Mutating a minibinder against a lipocalin-like protein from Algoriphagus

The starting design is an 88-residue, three-helix minibinder that meets its target, a lipocalin-like domain-containing protein from Algoriphagus, mainly through its first two helices. Every structure and binding effect described here is a computational prediction, with no experimental measurement behind it.

Target sequence: MRFLFLLILLIDPSALLGKWTLTFAEANFNLVNSAAFKSTPKDQQDEILEVNELYLNNAYYEFKKDTVYWTDVNAKEKEVVFKKGKWMIIGDTLRIFDYDKIYTYNYLIKLNGREDELQTRMIFPNGDIARSKETYKKE

Starting binder sequence: SPNPLVSLLIMLVLEARKEYEEAKKNGASEEEIEKAKKKLLNTVKIVIVQEKILLYGDPNEEELEIEITEEEAEKAVEVLKKLLKKID

Structure prediction before any mutation:
């Protein structure tokens, strides 16, 4: 059966090793261009845009053998926060355990090794998969 | 990591709820109370719109048109309080 070779092409965790910088956040882009956002008071618009820019300019994942490092934004303090955790691949799902929060994030991922591109789509606790994606480029 | 805009939007809802409750408690004018109520309802709408965008991508403007009652906003606030404690 020709499908045996396709099964071998499941995501190799070693392909994720390295640093991946955010290049596009689809949900953020669509929110700030939405009518709902544009009808929000100007001071709230400005605060949303500030946090969004901080995220877009600083977001990355760096995968090492057992540990992942990434950034978040503290929305209240408007500061970049550096995060650390554990990661694993289960099929095409990337699972990240956040050491600070005792919490696990799950992402459906697509890795295009030829273009050094990683795409992520959040998997919610109820199993729903976000249609909006984030795109990262390998450094 | 959760999208930091989600955390911000939840905080904005909770701040708007606090302002609305304080306006009522402190005996602000009916105009000020109505303004604070409208801000709360609009801010809850933004959170719902963000969730729809995340789940469904870029739905058209008609799919994002929603009306929120005060009762629905109060239910949303209680859910968002719990969510913020988990993600913050």
């Amino acid at each position: 059966m020709r499908f045996l070779f396709l099964l071998i092409l499941l995501i190799d965790p070693s392909a994720l090793l390295g640093k991946w910088t955010l290049t596009f956040a689809e949900a953020n882009f669509n929110l700030v261009n939405s009518a709902a956002f544009k009808s929000t008071p100007k001071d709230q618009q400005d605060e949303i845009l500030e946090v969004n820019e901080l995220y877009l300019n600083n977001a990355y994942y760096e995968f090492k053998k057992d540990t992942v490092y990434w950034t978040d934004v503290n929305a209240k303090e408007k500061e970049v926060v550096f995060k650390k955790g554990k990661w694993m691949i289960i099929g095409d799902t990337l699972r990240i355990f956040d050491y600070d929060k005792i919490y696990t994030y799950n992402y459906l991922i697509k890795l295009n090794g030829r273009e050094d591109e990683l795409q992520t789509r959040m998997i919610f606790p109820n199993g729903d998969i976000a249609r909006s994606k984030e795109t990262y480029k390998k450094e | 990591s959760p999208n930091p805009l989600v955390s911000l939007l939840i905080m904005l809802v909770l701040e708007a709820r606090k302002e609305y409750e304080e306006a009522k408690k402190n005996g602000a004018s009916e105009e000020e109370i109505e303004k604070a109520k409208k801000k709360l309802l609009n801010t809850v709408k933004i959170v719902i719109v963000q969730e729809k965008i995340l789940l469904y991508g870029d739905p058209n403007e008609e799919e994002l048109e929603i009306e929120i009652t005060e009762e629905e906003a109060e239910k949303a606030v209680e859910v968002l309080k719990k969510l913020l404690k988990k993600i913050d």

Binder helix 1 lays P4, L5, L8, L9 and L12 along the target helix running from Q44 to Y55. Helix 2 brings I46, V49, Q50 and I53 against the target's A27, N30, L31 and A36, and near its end L54 and L55 form backbone hydrogen bonds with the target loop at R131 and S132. In helix 3, the backbone of I87 reaches target K101. Each round mutates the best design so far, the incumbent, and is compared with it.

1. Mutating I to F at position 53, in helix 2, is predicted to stabilize the complex. The ring keeps the isoleucine's contacts with target A27, N30 and L31 and extends to S34, probably covering this patch more fully. Nearby, binder Q50 and G57 gain hydrogen bonds to target N28 and N30, respectively. The F53 design becomes the incumbent.

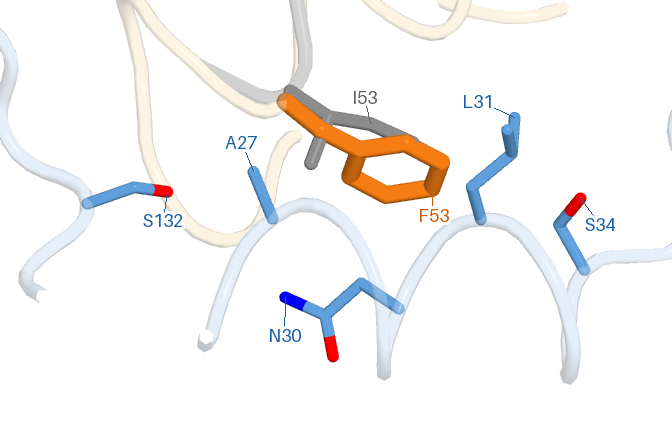
I to F at binder position 53 beside target A27, N30, L31 and S34, with the old side chain gray, the new one orange and target residues blue. These views use one predicted model apiece and draw its polar contacts as dashes; the text goes by what most predictions agree on, which may be fewer bonds.

2. Changing L to F at position 8, in helix 1, leaves predicted binding about the same. Both side chains lie against target E47, I48 and V51. The ring also reaches A75 and K78, but binder L5 loses touch with target I48, so the extra reach may be offset. L8 stays.

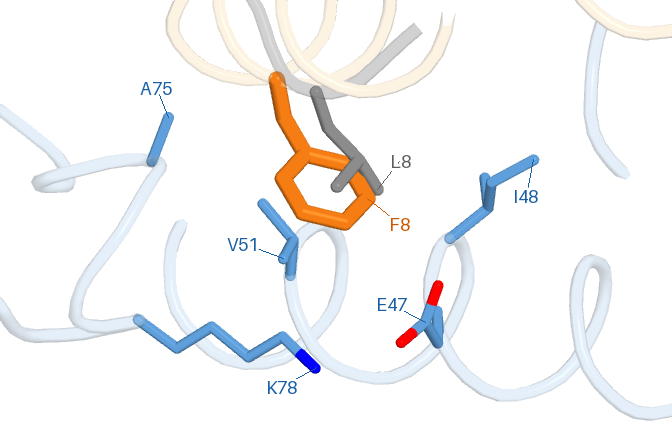
L to F at position 8, with target E47, I48, V51, A75 and K78.

3. With L to E at position 12, further along helix 1, the design is a poorer predicted binder. The leucine rests against target Q44 and I48, whereas the glutamate gives up that packing and sits near the negative charge of E47, which likely repels it. The salt bridge from binder K39 to target D43 also disappears. The incumbent stands.

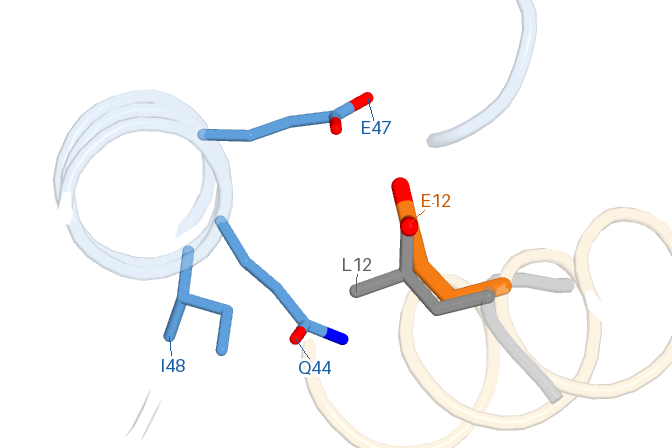
L to E at position 12, with target Q44, E47 and I48.

4. Pairing L to G at position 12 with Y to I at position 56 gives a predicted loss. Glycine makes no lasting contact with the target and tends to loosen a helix, while position 56 only grazes target R131 with either residue. The missing leucine is the likelier cause, although the pair cannot be separated. Neither mutation is kept.

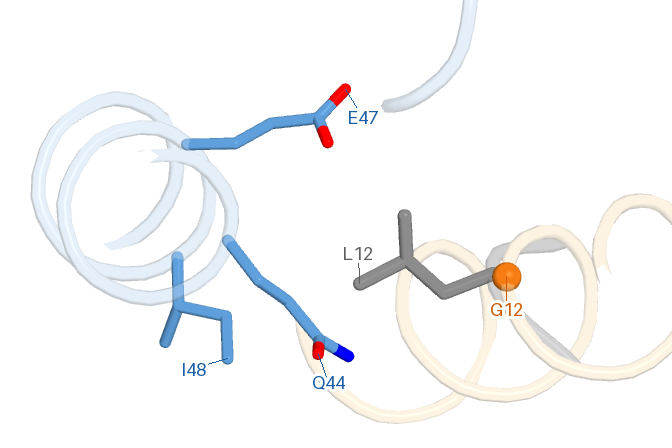
L to G at position 12, with target Q44, E47 and I48.

5. Replacing L with F at position 54, near the end of helix 2, is predicted to destabilize the complex. The ring adds target M122, F124 and A130 to the leucine's contact with A27, but the backbone hydrogen bond to R131 goes, as does the one from binder F53 to target S132. The added bulk may push this segment out of register with the target loop. L54 is retained.

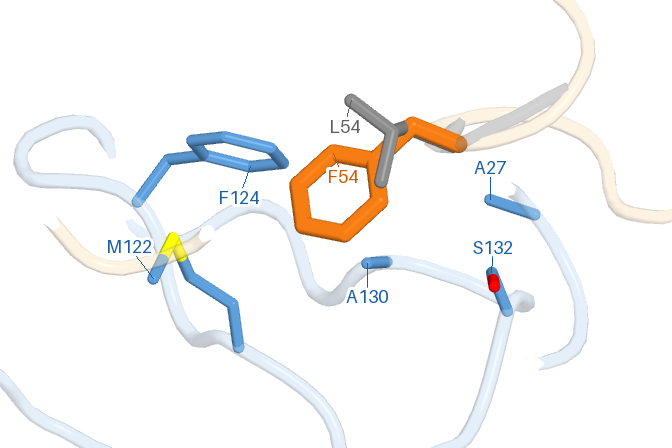
L to F at position 54, with target A27, M122, F124, A130 and S132.

6. The mutation V to E at position 49, in helix 2, brings a large predicted loss. Either residue touches target A36, whose methyl group offers a carboxylate no partner, so the cost plausibly comes from stripping water off a charge. Binder K39 also loses its salt bridge to target D43, and binder Q50 slips off target A27. The valine stays.

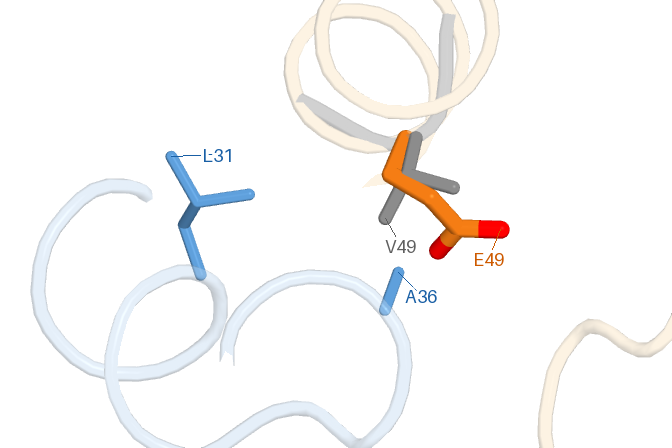
V to E at position 49, with target L31 and A36.

7. Exchanging K for R at position 86, in helix 3, makes no appreciable predicted difference. The lysine has no steady partner on the target, and the arginine merely brushes K101 and Y103, as one might expect of a swap that preserves charge at the rim. The incumbent is unchanged.

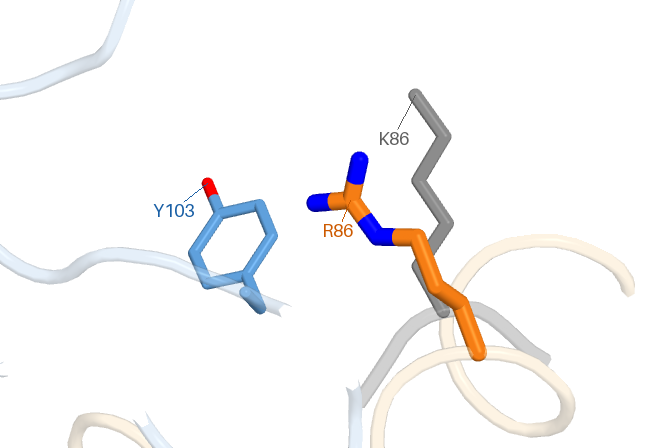
K to R at position 86, with target Y103.

8. Combining L to F at position 54 with G to Q at position 57 yields a much poorer predicted binder. F54 keeps its backbone bonds to target R131 and S132 this time, but the loop residue Q57 lacks the glycine's backbone bond to target N30, and binder Q50 lets go of target A27 and N28. Since F54 alone cost less, the glutamine probably adds to the damage, perhaps because this loop needs glycine's flexibility. Both mutations are dropped.

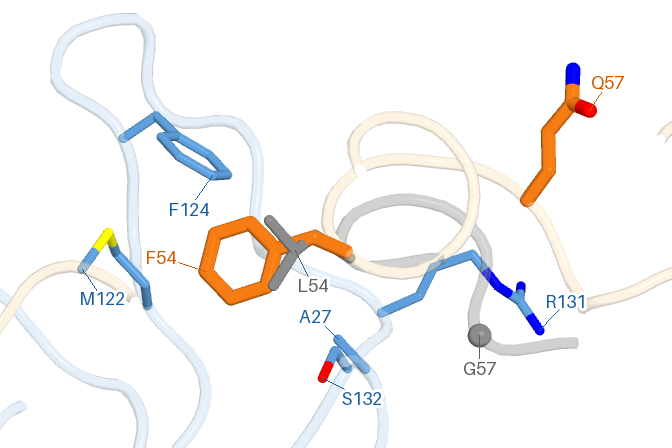
L to F at position 54 and G to Q at position 57, with target A27, M122, F124, R131 and S132.

9. Switching I to L at position 87, in helix 3, has essentially no predicted effect. This residue binds target K101 through its backbone, which either side chain allows, and I87 remains.

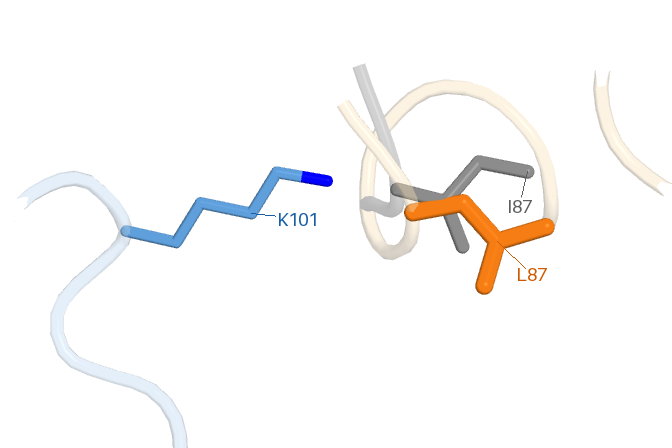
I to L at position 87, with target K101.

10. Mutating L to F at position 55, in helix 2, produces a predicted loss. The ring still meets target F124, but the leucine's backbone hydrogen bond to R131 is gone, and a bond to target S132 shifts from binder F53 to L54. An aromatic here seems to disturb the backbone pairing without reaching any new partner. The incumbent keeps L55.

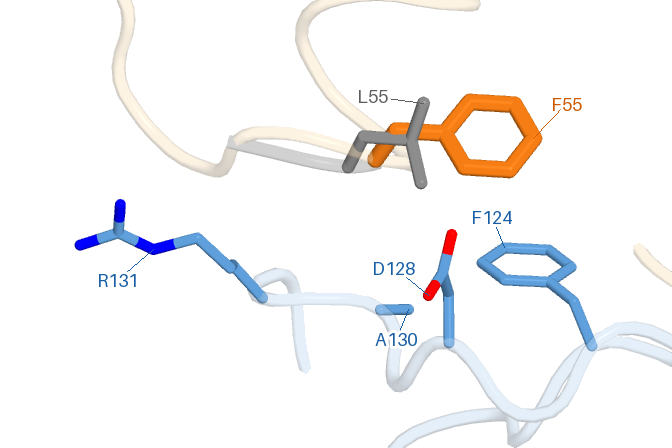
L to F at position 55, with target F124, D128, A130 and R131.

11. Together, P to I at position 2 and F to I at position 53 are predicted to destabilize the complex. Position 2, in the N-terminal loop, touches target M122 either way. Restoring I53 gives up target S34, along with binder Q50's contacts to target A27 and N28. This largely reverses round 1, so the lost ring could account for the result, and neither mutation goes forward.

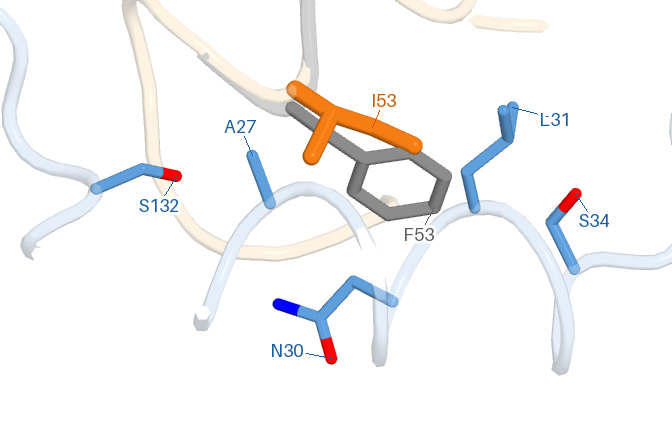
F to I at position 53, with target A27, N30, L31, S34 and S132.

12. The double mutation I to T at position 46 and F to M at position 53 makes a poorer predicted binder. In helix 2, T46 leaves target L31 and A36 for T40, while M53 loses S34 and its backbone bond to S132. Both changes reduce hydrophobic cover around target L31, and either could be responsible. The incumbent holds.

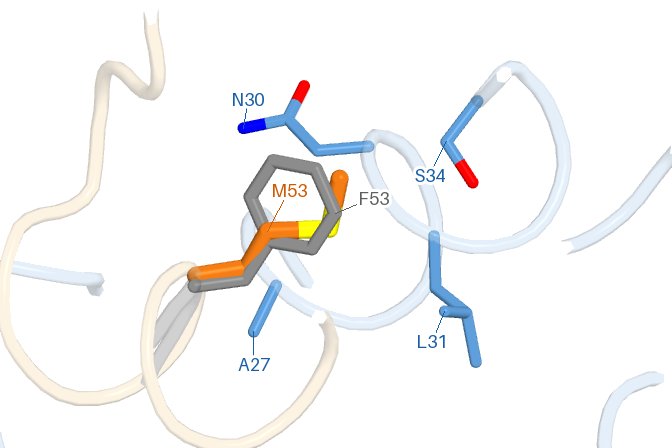
F to M at position 53, with target A27, N30, L31 and S34.

13. Changing L to F at position 9, in helix 1, is predicted to destabilize the complex substantially. The ring keeps target I48 and gains L31, yet binder L5 and L12 both come away from I48. It may act as a wedge, lifting its neighbors off the target helix. L9 stays.

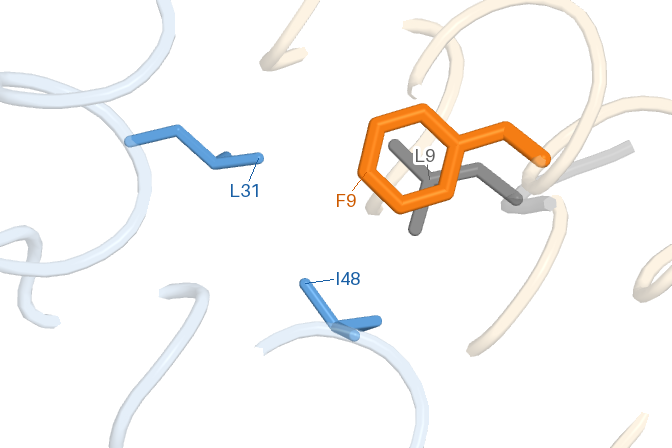
L to F at position 9, with target L31 and I48.

14. Taking I to D at position 46 results in a predicted loss. The aspartate hydrogen-bonds to target T40 but abandons L31 and A36, and binder T43 loses its hydrogen bond to target Q44. The new polar contact apparently cannot repay the lost hydrophobic packing, so I46 is kept.

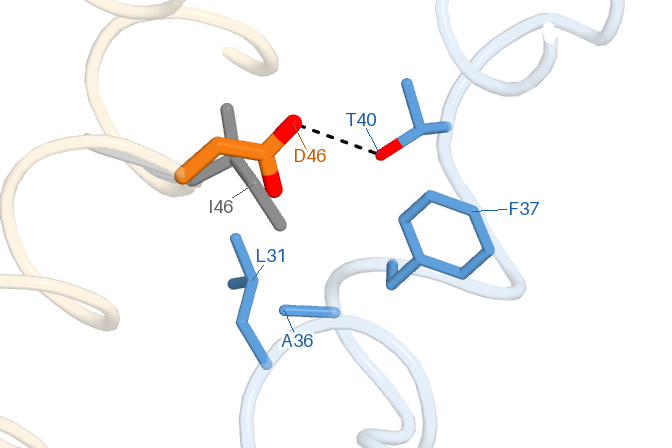
I to D at position 46, with target L31, A36, F37 and T40.

15. With L to Q at position 12, the design is a better predicted binder. Glutamine preserves the leucine's packing against target Q44 and I48 and adds hydrogen bonds to E47 and the backbone of Q44. It is nearly the shape of the glutamate in round 3, which suggests that a neutral amide able to donate hydrogen bonds is what suits this acidic spot. Q12 joins F53 in the new incumbent.

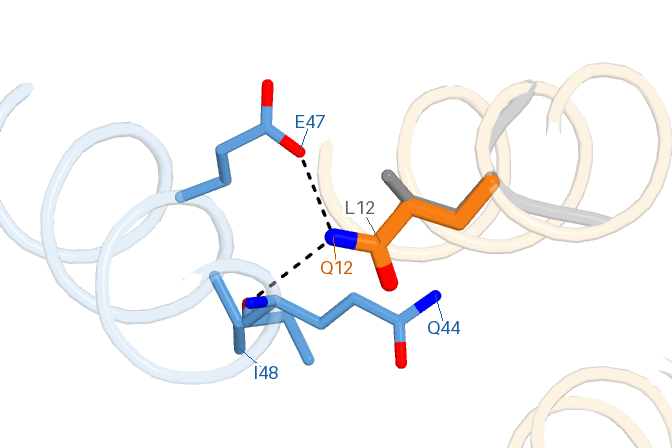
L to Q at position 12, with target Q44, E47 and I48.

16. Lengthening D to E at position 88, the binder's C-terminus, is about neutral in the prediction. The aspartate's backbone bond to target K101 gives way to a glancing contact, which suggests that little depends on it. D88 remains.

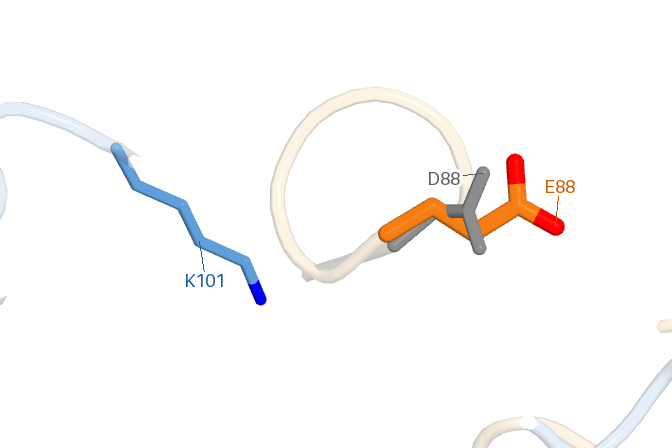
D to E at position 88, with target K101.

17. Trimming K to A at position 45, in helix 2, gives a predicted loss. The lysine only skims target A36, and the alanine has no steady contact. Elsewhere, binder K39 leaves target Q44, and a bond to target S132 moves from binder F53 to L54. These small shifts do not readily explain the result. K45 is retained.

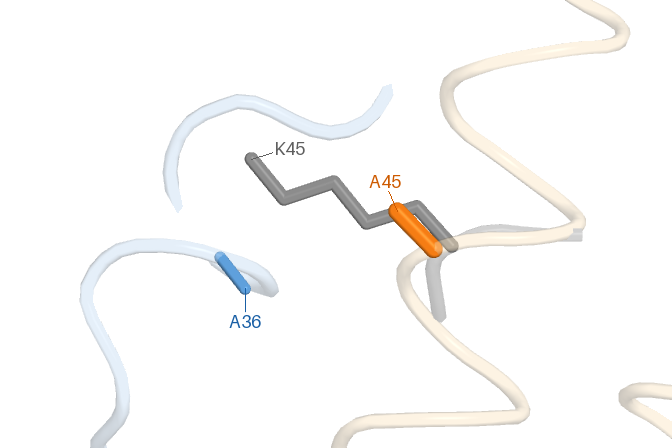
K to A at position 45, with target A36.

18. Mutating N to Q at position 3 along with L to I at position 54 brings a predicted gain. In the N-terminal loop, Q3 trades a hydrogen bond to target N28 for packing against M122. I54 moves from target A27 to F124, keeps its backbone pairing with R131 and S132, and picks up a further bond to S132 as binder F53 loses its own. The compact, branched side chain may fit beside this loop better than a ring, but neither mutation is tested alone, so the credit belongs to the pair. Both are carried forward.

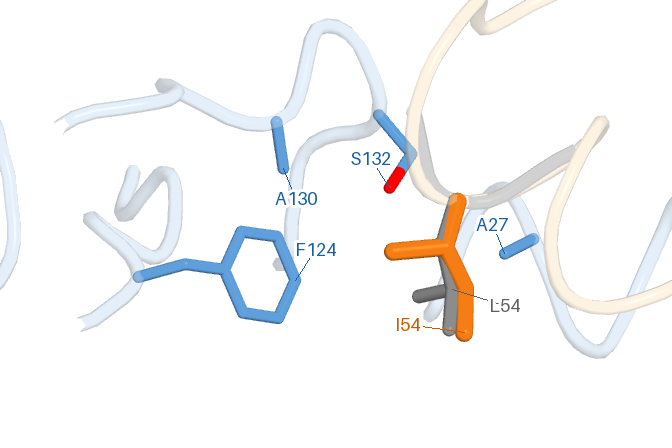
L to I at position 54, with target A27, F124, A130 and S132.

The best design overall carries Q3, Q12, F53 and I54. It is a far better predicted binder than the starting design, and its interface is modelled with confidence.

Final binder sequence: SPQPLVSLLIMQVLEARKEYEEAKKNGASEEEIEKAKKKLLNTVKIVIVQEKFILYGDPNEEELEIEITEEEAEKAVEVLKKLLKKID

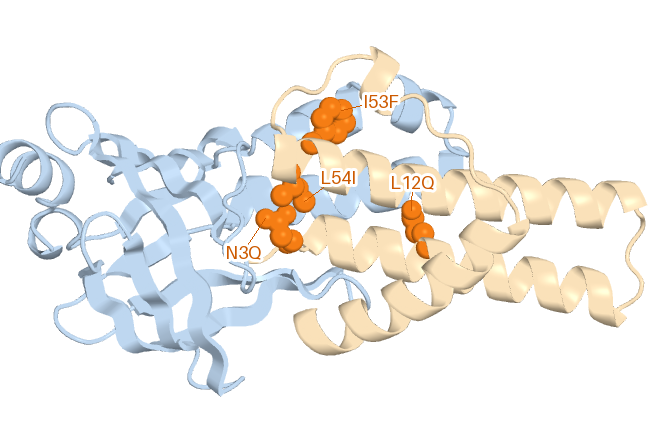
The whole final complex, with the target pale blue, the binder pale orange and the side chains that differ from the start as orange spheres.

Against this target, the predictions favor aliphatic side chains from binder positions 5, 8 and 9 around target I48, with glutamine at 12 to hydrogen-bond to Q44 and E47. Along helix 2 they favor nonpolar I46 and V49 facing target A36, phenylalanine at 53 over A27, N30, L31 and S34, and retention of K45. Beside the target's R131 and S132, they favor aliphatic residues at 54 and 55 that preserve the backbone pairing, followed by glycine at 57; I54 is supported only in combination with Q3. They disfavor acidic residues at 12, 46 and 49 and phenylalanine at 9, 54 and 55, even where it touches more of the target. Conservative swaps at binder positions 86 to 88 are predicted to matter little.